User: The target is an MmcQ/YjbR family DNA-binding protein from an unclassified Salinibacterium.

Target sequence: MLAPALETVLDDLPGAQPSYPFGPGTRVYKVGGRIFALCSDRGTSISLKCDPIESEGLRRAFPGITPGYHLNKQHWITVALDGNVPEDLVLELTASSYRLVFNALTRAQRAWVLANPHD

Starting nanobody binder, numbered sequentially along the chain: QVQLQESGGGLVQPGGSLRLSCAASGRTSGIKRMSWFRQAPGKEREFVATAPGSIPLTFYADSVQGRFTVSRDNAKNTVYLQMNSLKPEDTAVYYCAILIRLGENENYVYWGQGTQVTVSS

A model of the two together, with the target as the first chain:
Amino acid sequence: MLAPALETVLDDLPGAQPSYPFGPGTRVYKVGGRIFALCSDRGTSISLKCDPIESEGLRRAFPGITPGYHLNKQHWITVALDGNVPEDLVLELTASSYRLVFNALTRAQRAWVLANPHD
Amino acid sequence: QVQLQESGGGLVQPGGSLRLSCAASGRTSGIKRMSWFRQAPGKEREFVATAPGSIPLTFYADSVQGRFTVSRDNAKNTVYLQMNSLKPEDTAVYYCAILIRLGENENYVYWGQGTQVTVSS
């Protein structure tokens, strides 16, 4: 189960939509067609895009943060959602992942995502 | 229903600054994002800036990036737009827009009446 605060952040991000492209066990969030978060459906972990230098520091500081096992390990981390990684850090990392993916979109894609006031 | 009260528009010289405010009242639970749009005469309404409620991220149109800052006071359900280094091209009616989740897969956008910003040399 995802914590309510985390679900709220994911729901509030412009153009973010959940889907299950790999079946019901993994919830995938995309913006502009690109993945920024993968959650286990039971809410036990979340995989996020992360700067490689920041990722290295986070993994040393928190045993609950490991290299992304589904994605490029240099640019993705997996965060255990068992309470050992502080919730405010989980939310910050989620927001940072969204920003990284959003900023990598083309100018036209970013404009399209932001122009729709509905989602 | 949601009521939006915008303020802070006016006439300013190029290079000047203005600060817009938009306060939301009424049924304000479930606000997902608070946003600013603008419309110049003869042009389509365009996105300016947005602030999601649950995280301290902000997003801007390319044309205002670096000059405008959007912020929220969630306790007051109020969004602000600090506009610096204003240009004649920024002349427009500025609209507050509030995206509210009312139920599962039910979102609504409420629009303010607009406030005029005029930048003239």

Advisor: Every structure and outcome here comes from a computer prediction, and none has been measured.

User: Binder Ser54, in CDR2, lies against target Thr8, Val9 and Asp12, hydrogen bonding to Asp12 through both side chain and backbone. Were the binder to carry Ser54→Pro, how would it fare?

Advisor: Likely far worse than the starting design, which is our reference. The prediction no longer settles on a reliable bound arrangement. Proline has neither a hydroxyl nor a backbone NH to offer Asp12, and its ring may also distort the loop.

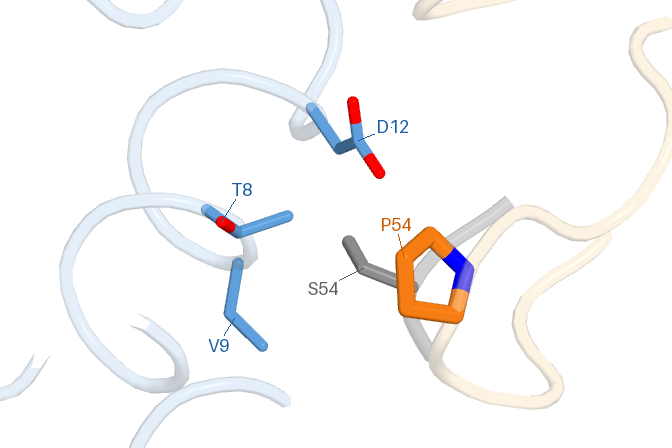
Ser54→Pro beside target Thr8, Val9 and Asp12, with the old side chain gray, the new one orange and target residues blue. The close-ups each come from a single predicted structure, whose polar contacts are dashed; some don't hold up in repeat predictions, and the text doesn't count them.

User: Binder Phe59, also in CDR2, nestles among target Pro14, Tyr98, Arg99, Phe102 and Leu114. What is the expected binding outcome of Phe59→Tyr?

Advisor: Probably greatly diminished binding, with no trustworthy model of the complex. Tyrosine adds only a hydroxyl, so this largely nonpolar pocket may lack the room or the hydrogen-bonding partner for it.

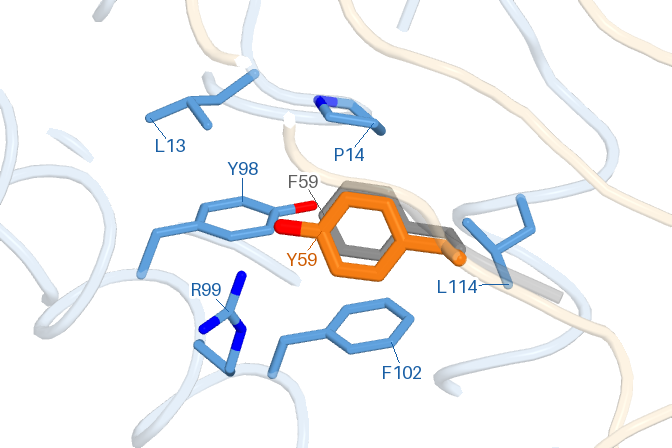
Phe59→Tyr among target Pro14, Tyr98, Arg99, Phe102 and Leu114.

User: Binder Leu99, in CDR3, just grazes target Pro117, His118 and Asp119. Can you tell me whether Leu99→Gly improves or worsens binding?

Advisor: It is predicted to worsen it. Glycine only brushes Pro117. Binder Lys32 and Arg33 lose their salt bridges to target Asp119, although Arg33 now reaches that residue's backbone and binder Asn107 meets target His118. Leucine may help hold the target's tail where those charges can pair.

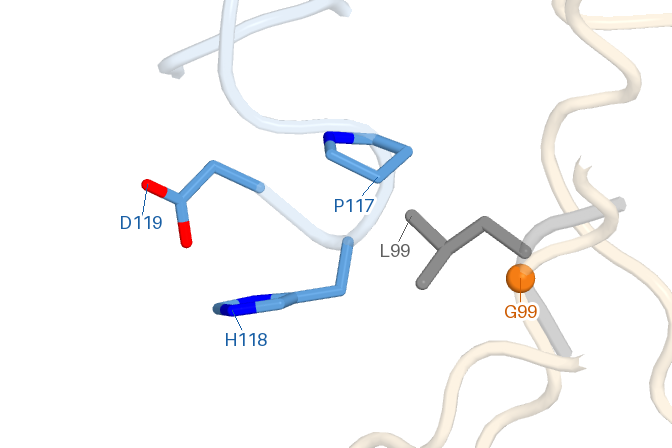
Leu99→Gly near target Pro117, His118 and Asp119.

User: In CDR1, binder Arg33 hydrogen bonds to the backbone of target Asp12, rests on Pro14 and forms a salt bridge with Asp119. How would Arg33→Tyr fare against the reference?

Advisor: Likely far worse, and the binder cannot be placed with confidence. A rigid, neutral ring probably cannot replace a long cationic side chain that links two separate stretches of the target.

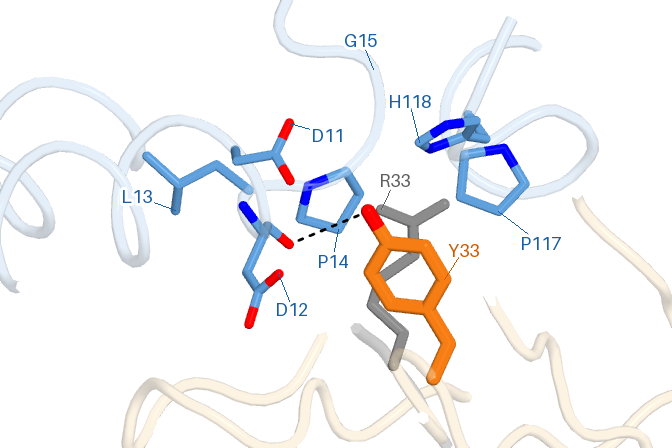
Arg33→Tyr with target Asp12, Pro14 and Pro117.

User: Back at binder Ser54, which sits on target Thr8 and Val9 and bonds to Asp12, what is expected of Ser54→Arg?

Advisor: Probably much weaker binding. Arginine merely skims target Ala5, Thr8 and Asp12, the hydrogen bonds vanish, and binder Pro52 comes off Asp12. A positive charge might seem a good match for aspartate, but this spot appears too tight for a long side chain.

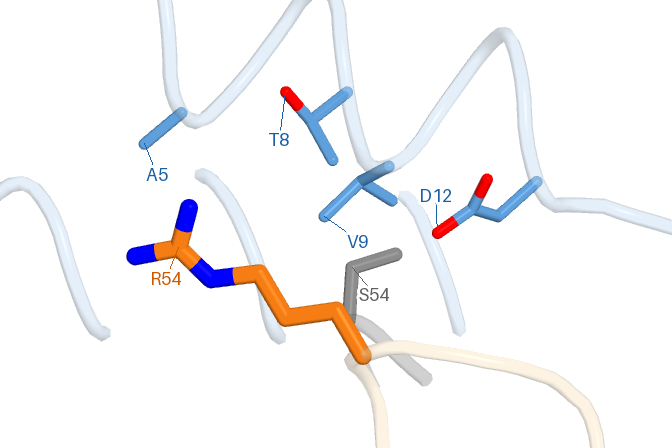
Ser54→Arg beside target Ala5, Thr8, Val9 and Asp12.

User: Binder Val109, in CDR3, leans on target Pro117 and His118. Does Val109→Phe improve or worsen binding?

Advisor: It worsens predicted binding. The ring keeps Pro117 but gives up His118. Binder Phe37 also leaves Pro117, and binder Arg33 and Pro52 lose their contacts with target Asp12. The extra bulk may shift the whole binder, which a new salt bridge from binder Asp62 to target Arg110 does not offset.

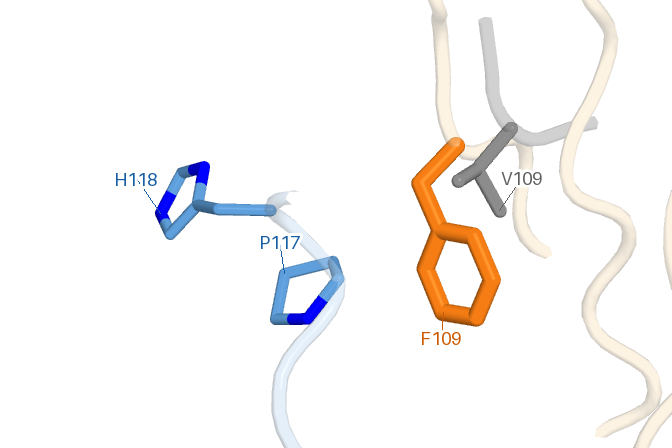
Val109→Phe next to target Pro117 and His118.

User: Binder Leu57, in CDR2, sits against target Ala95. Were the binder to carry Leu57→Thr, how would it do?

Advisor: Likely far worse than the reference. Threonine trades Ala95 for contact and a hydrogen bond with target Arg99, while binder Ser54 slips off target Thr8 and Val9. Binder Arg33 and Asp62 also gain polar links, yet nonpolar fit along these helices seems to matter more.

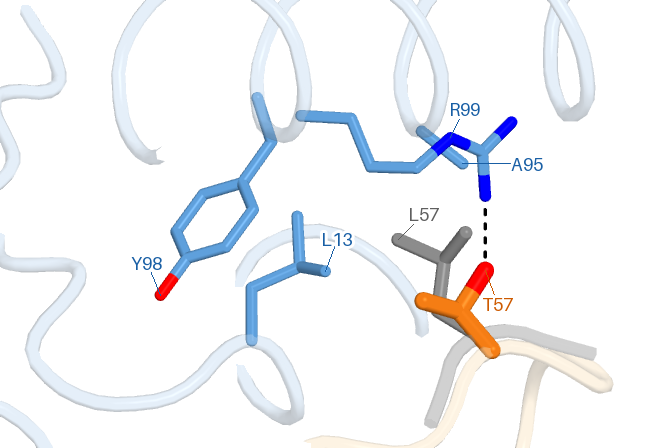
Leu57→Thr near target Ala95, Tyr98 and Arg99.

User: What is the expected outcome of Phe59→Leu, where the binder's ring touches target Pro14, Tyr98, Arg99, Phe102 and Leu114?

Advisor: Probably sharply diminished binding. Leucine retains Pro14, Tyr98 and Phe102 but misses Arg99 and Leu114. Binder Leu57 moves from target Ala95 to Tyr98, and binder Ile55 leaves target Leu13. Together with the tyrosine result, this suggests the pocket needs phenylalanine's shape as well as its hydrophobicity.

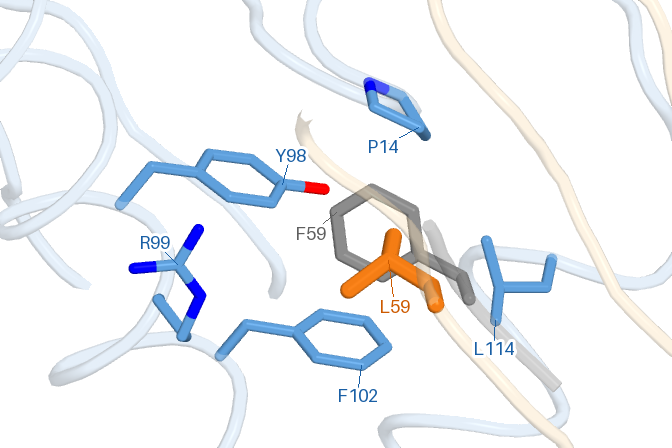
Phe59→Leu among target Pro14, Tyr98, Arg99, Phe102 and Leu114.

User: Binder Arg33 ties target Asp12 and Pro14 to Asp119. Can you tell me whether Arg33→Leu helps or hurts?

Advisor: It is predicted to hurt badly. Leucine contacts target Pro14 and Pro117 but can make neither the hydrogen bond nor the salt bridge. Binder Lys32 also loses Asp119, and binder Phe37 and Val109 leave Pro117. Nonpolar contact alone apparently cannot keep the target's tail in place.

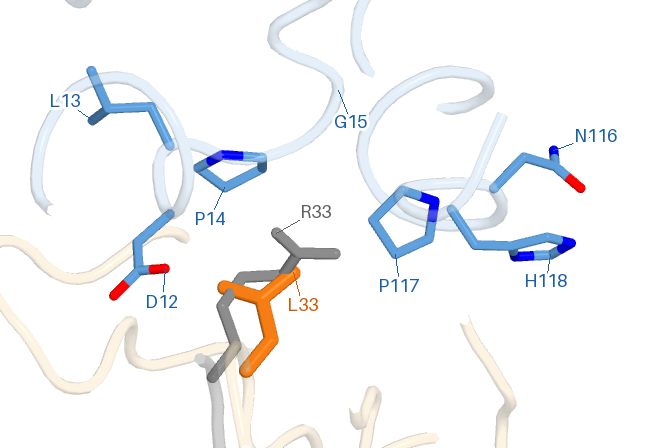
Arg33→Leu with target Asp12, Pro14 and Pro117.

User: Binder Asn107, in CDR3, makes only glancing contact with target His118 and Asp119. How would Asn107→Thr compare with the reference?

Advisor: Likely on par, and the reference stays as it is. Threonine still brushes His118. The position is at the fringe of the interface, where one small polar residue probably serves as well as another.

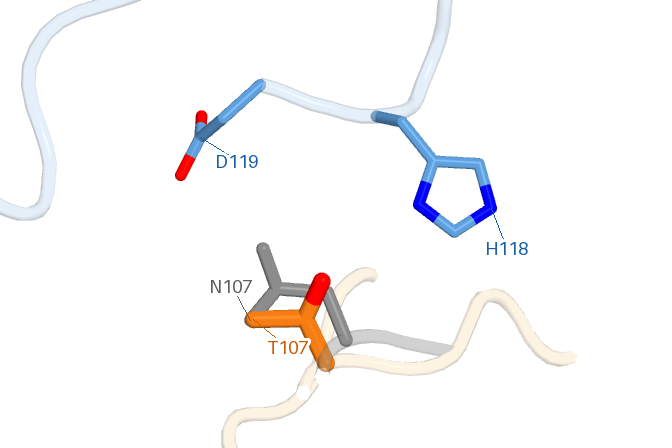
Asn107→Thr near target His118 and Asp119.

User: Binder Thr50, in CDR2, lightly touches target Pro14 and Leu114. What is the expected binding outcome of Thr50→Phe?

Advisor: Probably far poorer binding, with no dependable pose. Light contact need not mean spare room. A large ring here may crowd binder Phe59, which uses those same target residues.

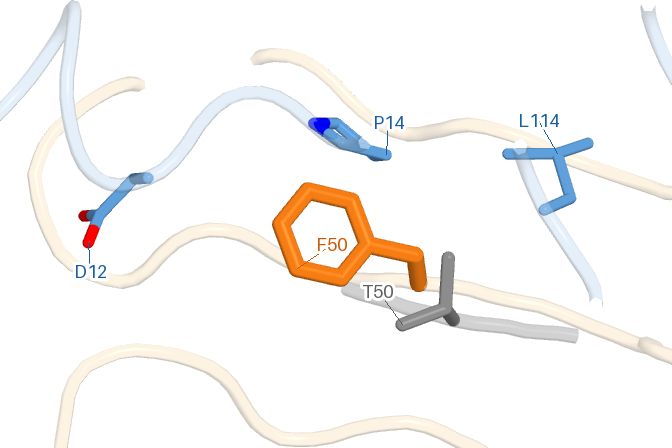
Thr50→Phe near target Asp12, Pro14 and Leu114.

User: Does Arg33→Ser improve or worsen binding, given that the binder's arginine engages target Asp12, Pro14 and Asp119?

Advisor: It worsens it greatly in the prediction, which yields no convincing complex. Serine is polar, but short and uncharged. Aromatic, aliphatic and small polar replacements all fall well behind, suggesting that arginine's charge and reach are what count.

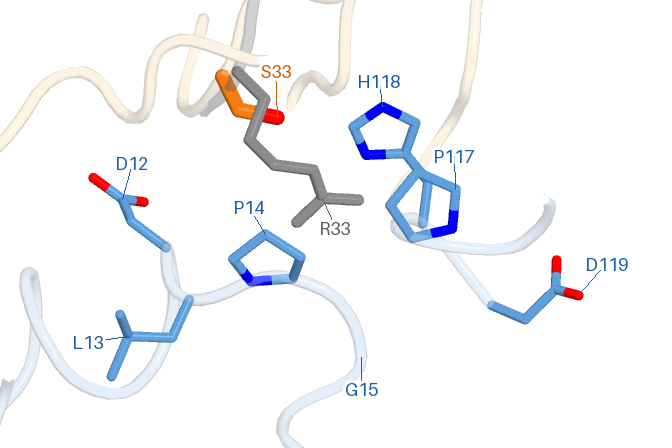
Arg33→Ser with target Asp12, Pro14 and Asp119.

User: Binder Tyr108, in CDR3, has no consistent contact with the target. Were the binder to carry Tyr108→Lys, how would it fare?

Advisor: Likely better, and this design becomes the reference. Lysine only grazes target His118, so direct contacts hardly explain the gain. Its positive charge may suit the nearby acidic end of the target chain, or it may alter how CDR3 sits.

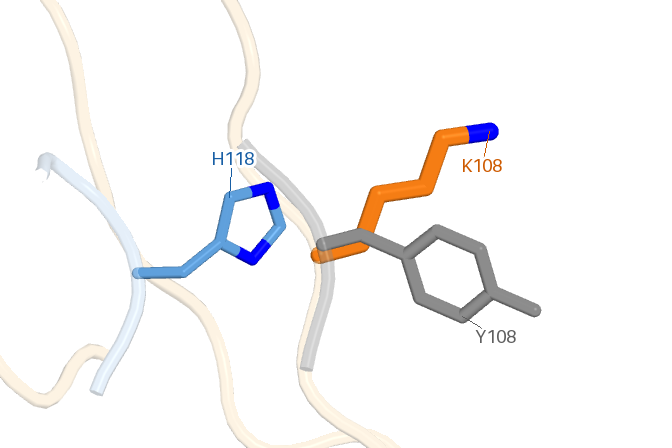
Tyr108→Lys near target His118.

User: Binder Ile55, in CDR2, fits against target Val9, Leu13 and Ala95. With Lys108 in place, what is expected of Ile55→Val?

Advisor: Probably improved binding, so Val55 joins Lys108 in the reference. Valine keeps Val9 and Ala95 and lets go of Leu13. It is still branched and nonpolar, and being a carbon smaller may let the loop settle more comfortably between the helices.

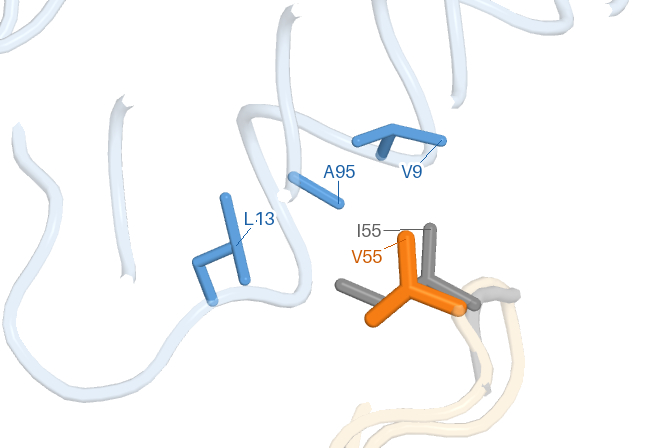
Ile55→Val among target Val9, Leu13 and Ala95.

User: In this reference, binder Ser54 touches target Thr8, Val9 and Asp12, and its side chain bonds to Asp12. Does Ser54→Lys improve or worsen binding?

Advisor: It is expected to worsen it substantially. Lysine retains only Thr8 and forms no salt bridge with Asp12. Binder Pro52 again leaves Asp12, and binder Leu99 leaves target His118, despite new contacts from framework residues Phe37 and Asp62. As with proline and arginine, the likely cost is losing a compact hydrogen-bond donor.

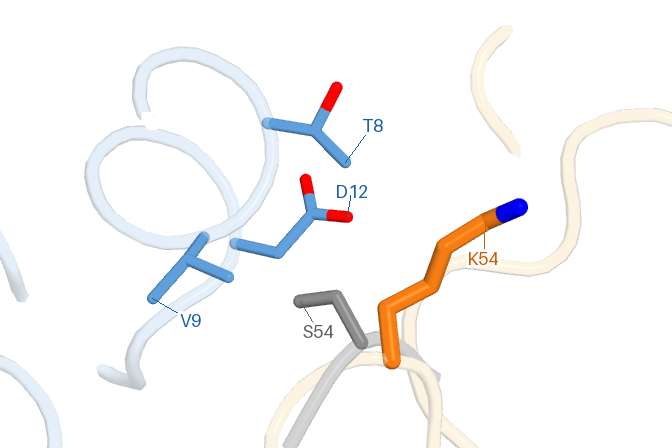
Ser54→Lys beside target Thr8, Val9 and Asp12.

User: Binder Leu99 rests on target His118 in the current reference. How would Leu99→Asp fare?

Advisor: Likely far worse. Aspartate only skims target Pro117 and His118. Binder Ser54 regains its backbone bond to target Asp12, but salt bridges break from binder Lys32 and Arg33 to target Asp119, and from binder Arg101 to Asp12. Like glycine, aspartate probably removes support for the tail, and its charge may also repel the target's acids.

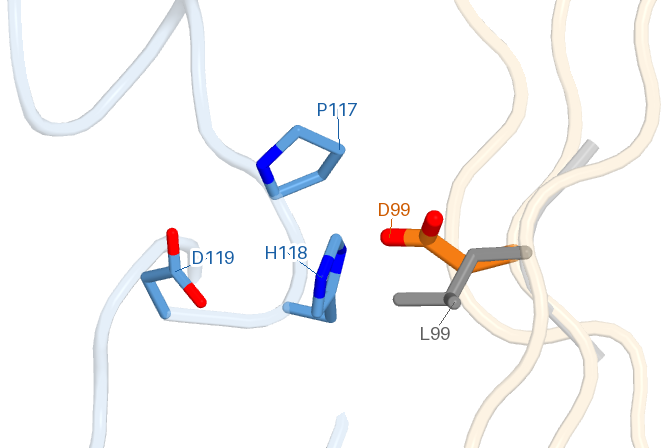
Leu99→Asp near target Pro117, His118 and Asp119.

User: Binder Gly53, in CDR2, is in faint contact with target Asp12. What is the expected binding outcome of Gly53→Ala?

Advisor: Probably improved binding, and Ala53 is carried into the reference. Alanine touches Asp12 just as faintly, and binder Ser54 loses target Thr8, so the contacts do not account for the gain. Alanine restricts the backbone more than glycine and may steady the loop.

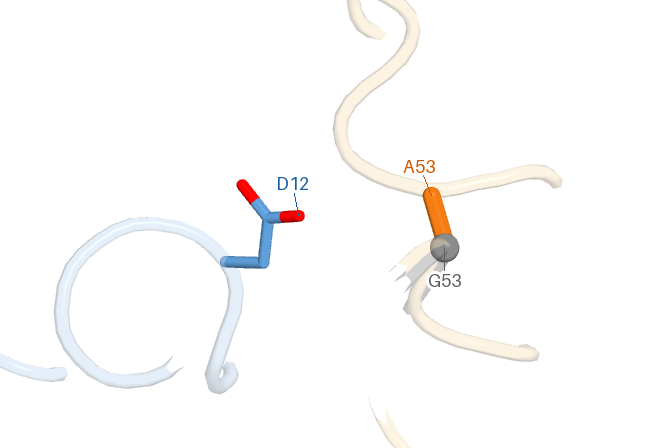
Gly53→Ala beside target Asp12.

User: Binder Phe59 still meets target Pro14, Tyr98, Arg99, Phe102 and Leu114. Can you tell me whether Phe59→Pro improves or worsens binding?

Advisor: It severely worsens predicted binding. Proline reaches only Leu114. Binder Arg33 switches from the backbone of target Asp12 to that of Pro117 and His118, binder Lys32 leaves Asp12, and binder Ser54 leaves target Val9. Emptying the pocket seems to unseat the rest of the interface.

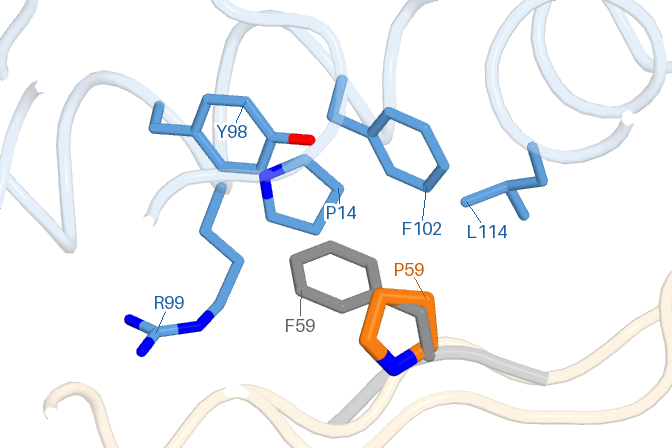
Phe59→Pro among target Pro14, Tyr98, Arg99, Phe102 and Leu114.

User: Which design comes out best overall?

Advisor: The one combining Gly53→Ala, Ile55→Val and Tyr108→Lys. It is predicted to bind far better than the starting design, with a confidently modelled interface.

Final sequence: QVQLQESGGGLVQPGGSLRLSCAASGRTSGIKRMSWFRQAPGKEREFVATAPASVPLTFYADSVQGRFTVSRDNAKNTVYLQMNSLKPEDTAVYYCAILIRLGENENKVYWGQGTQVTVSS

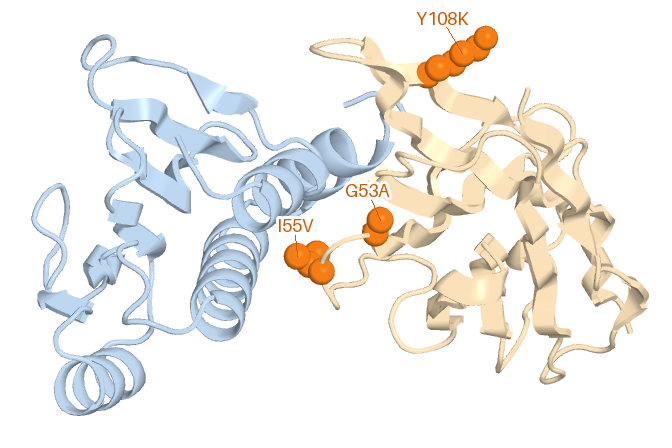
The whole final complex, with the target pale blue, the binder pale orange and the side chains that differ from the start as orange spheres.

User: What does this target want from a binder?

Advisor: The predictions favor a nonpolar anchor beside a set of positive charges. The anchor is binder Phe59, in the pocket formed by target Pro14, Tyr98, Arg99, Phe102 and Leu114. Nearby, binder Val55 and Leu57 supply nonpolar contact with target Ala95, and Val55 also meets Val9. Binder position 54 favors a small serine that can hydrogen bond to target Asp12.

Binder Arg33 links target Asp12 to Asp119. Binder Lys32 and Arg101 also pair with the acidic patch of Asp11, Asp12 and Asp119, while binder Asp62 pairs with target Arg107, although none of those three is tested by a swap. At the target's tail, the predictions favor binder Leu99 and Val109, with framework Phe37 and Trp111 against target Pro117.

The predicted gains come from modest changes around this core: alanine at binder position 53, valine at 55 and lysine at 108, while 107 tolerates threonine. The predictions argue against replacing Arg33 or Phe59, adding a large ring at 50 or 109, putting proline or a long cation at 54, using threonine at 57, or placing glycine or an acid at 99.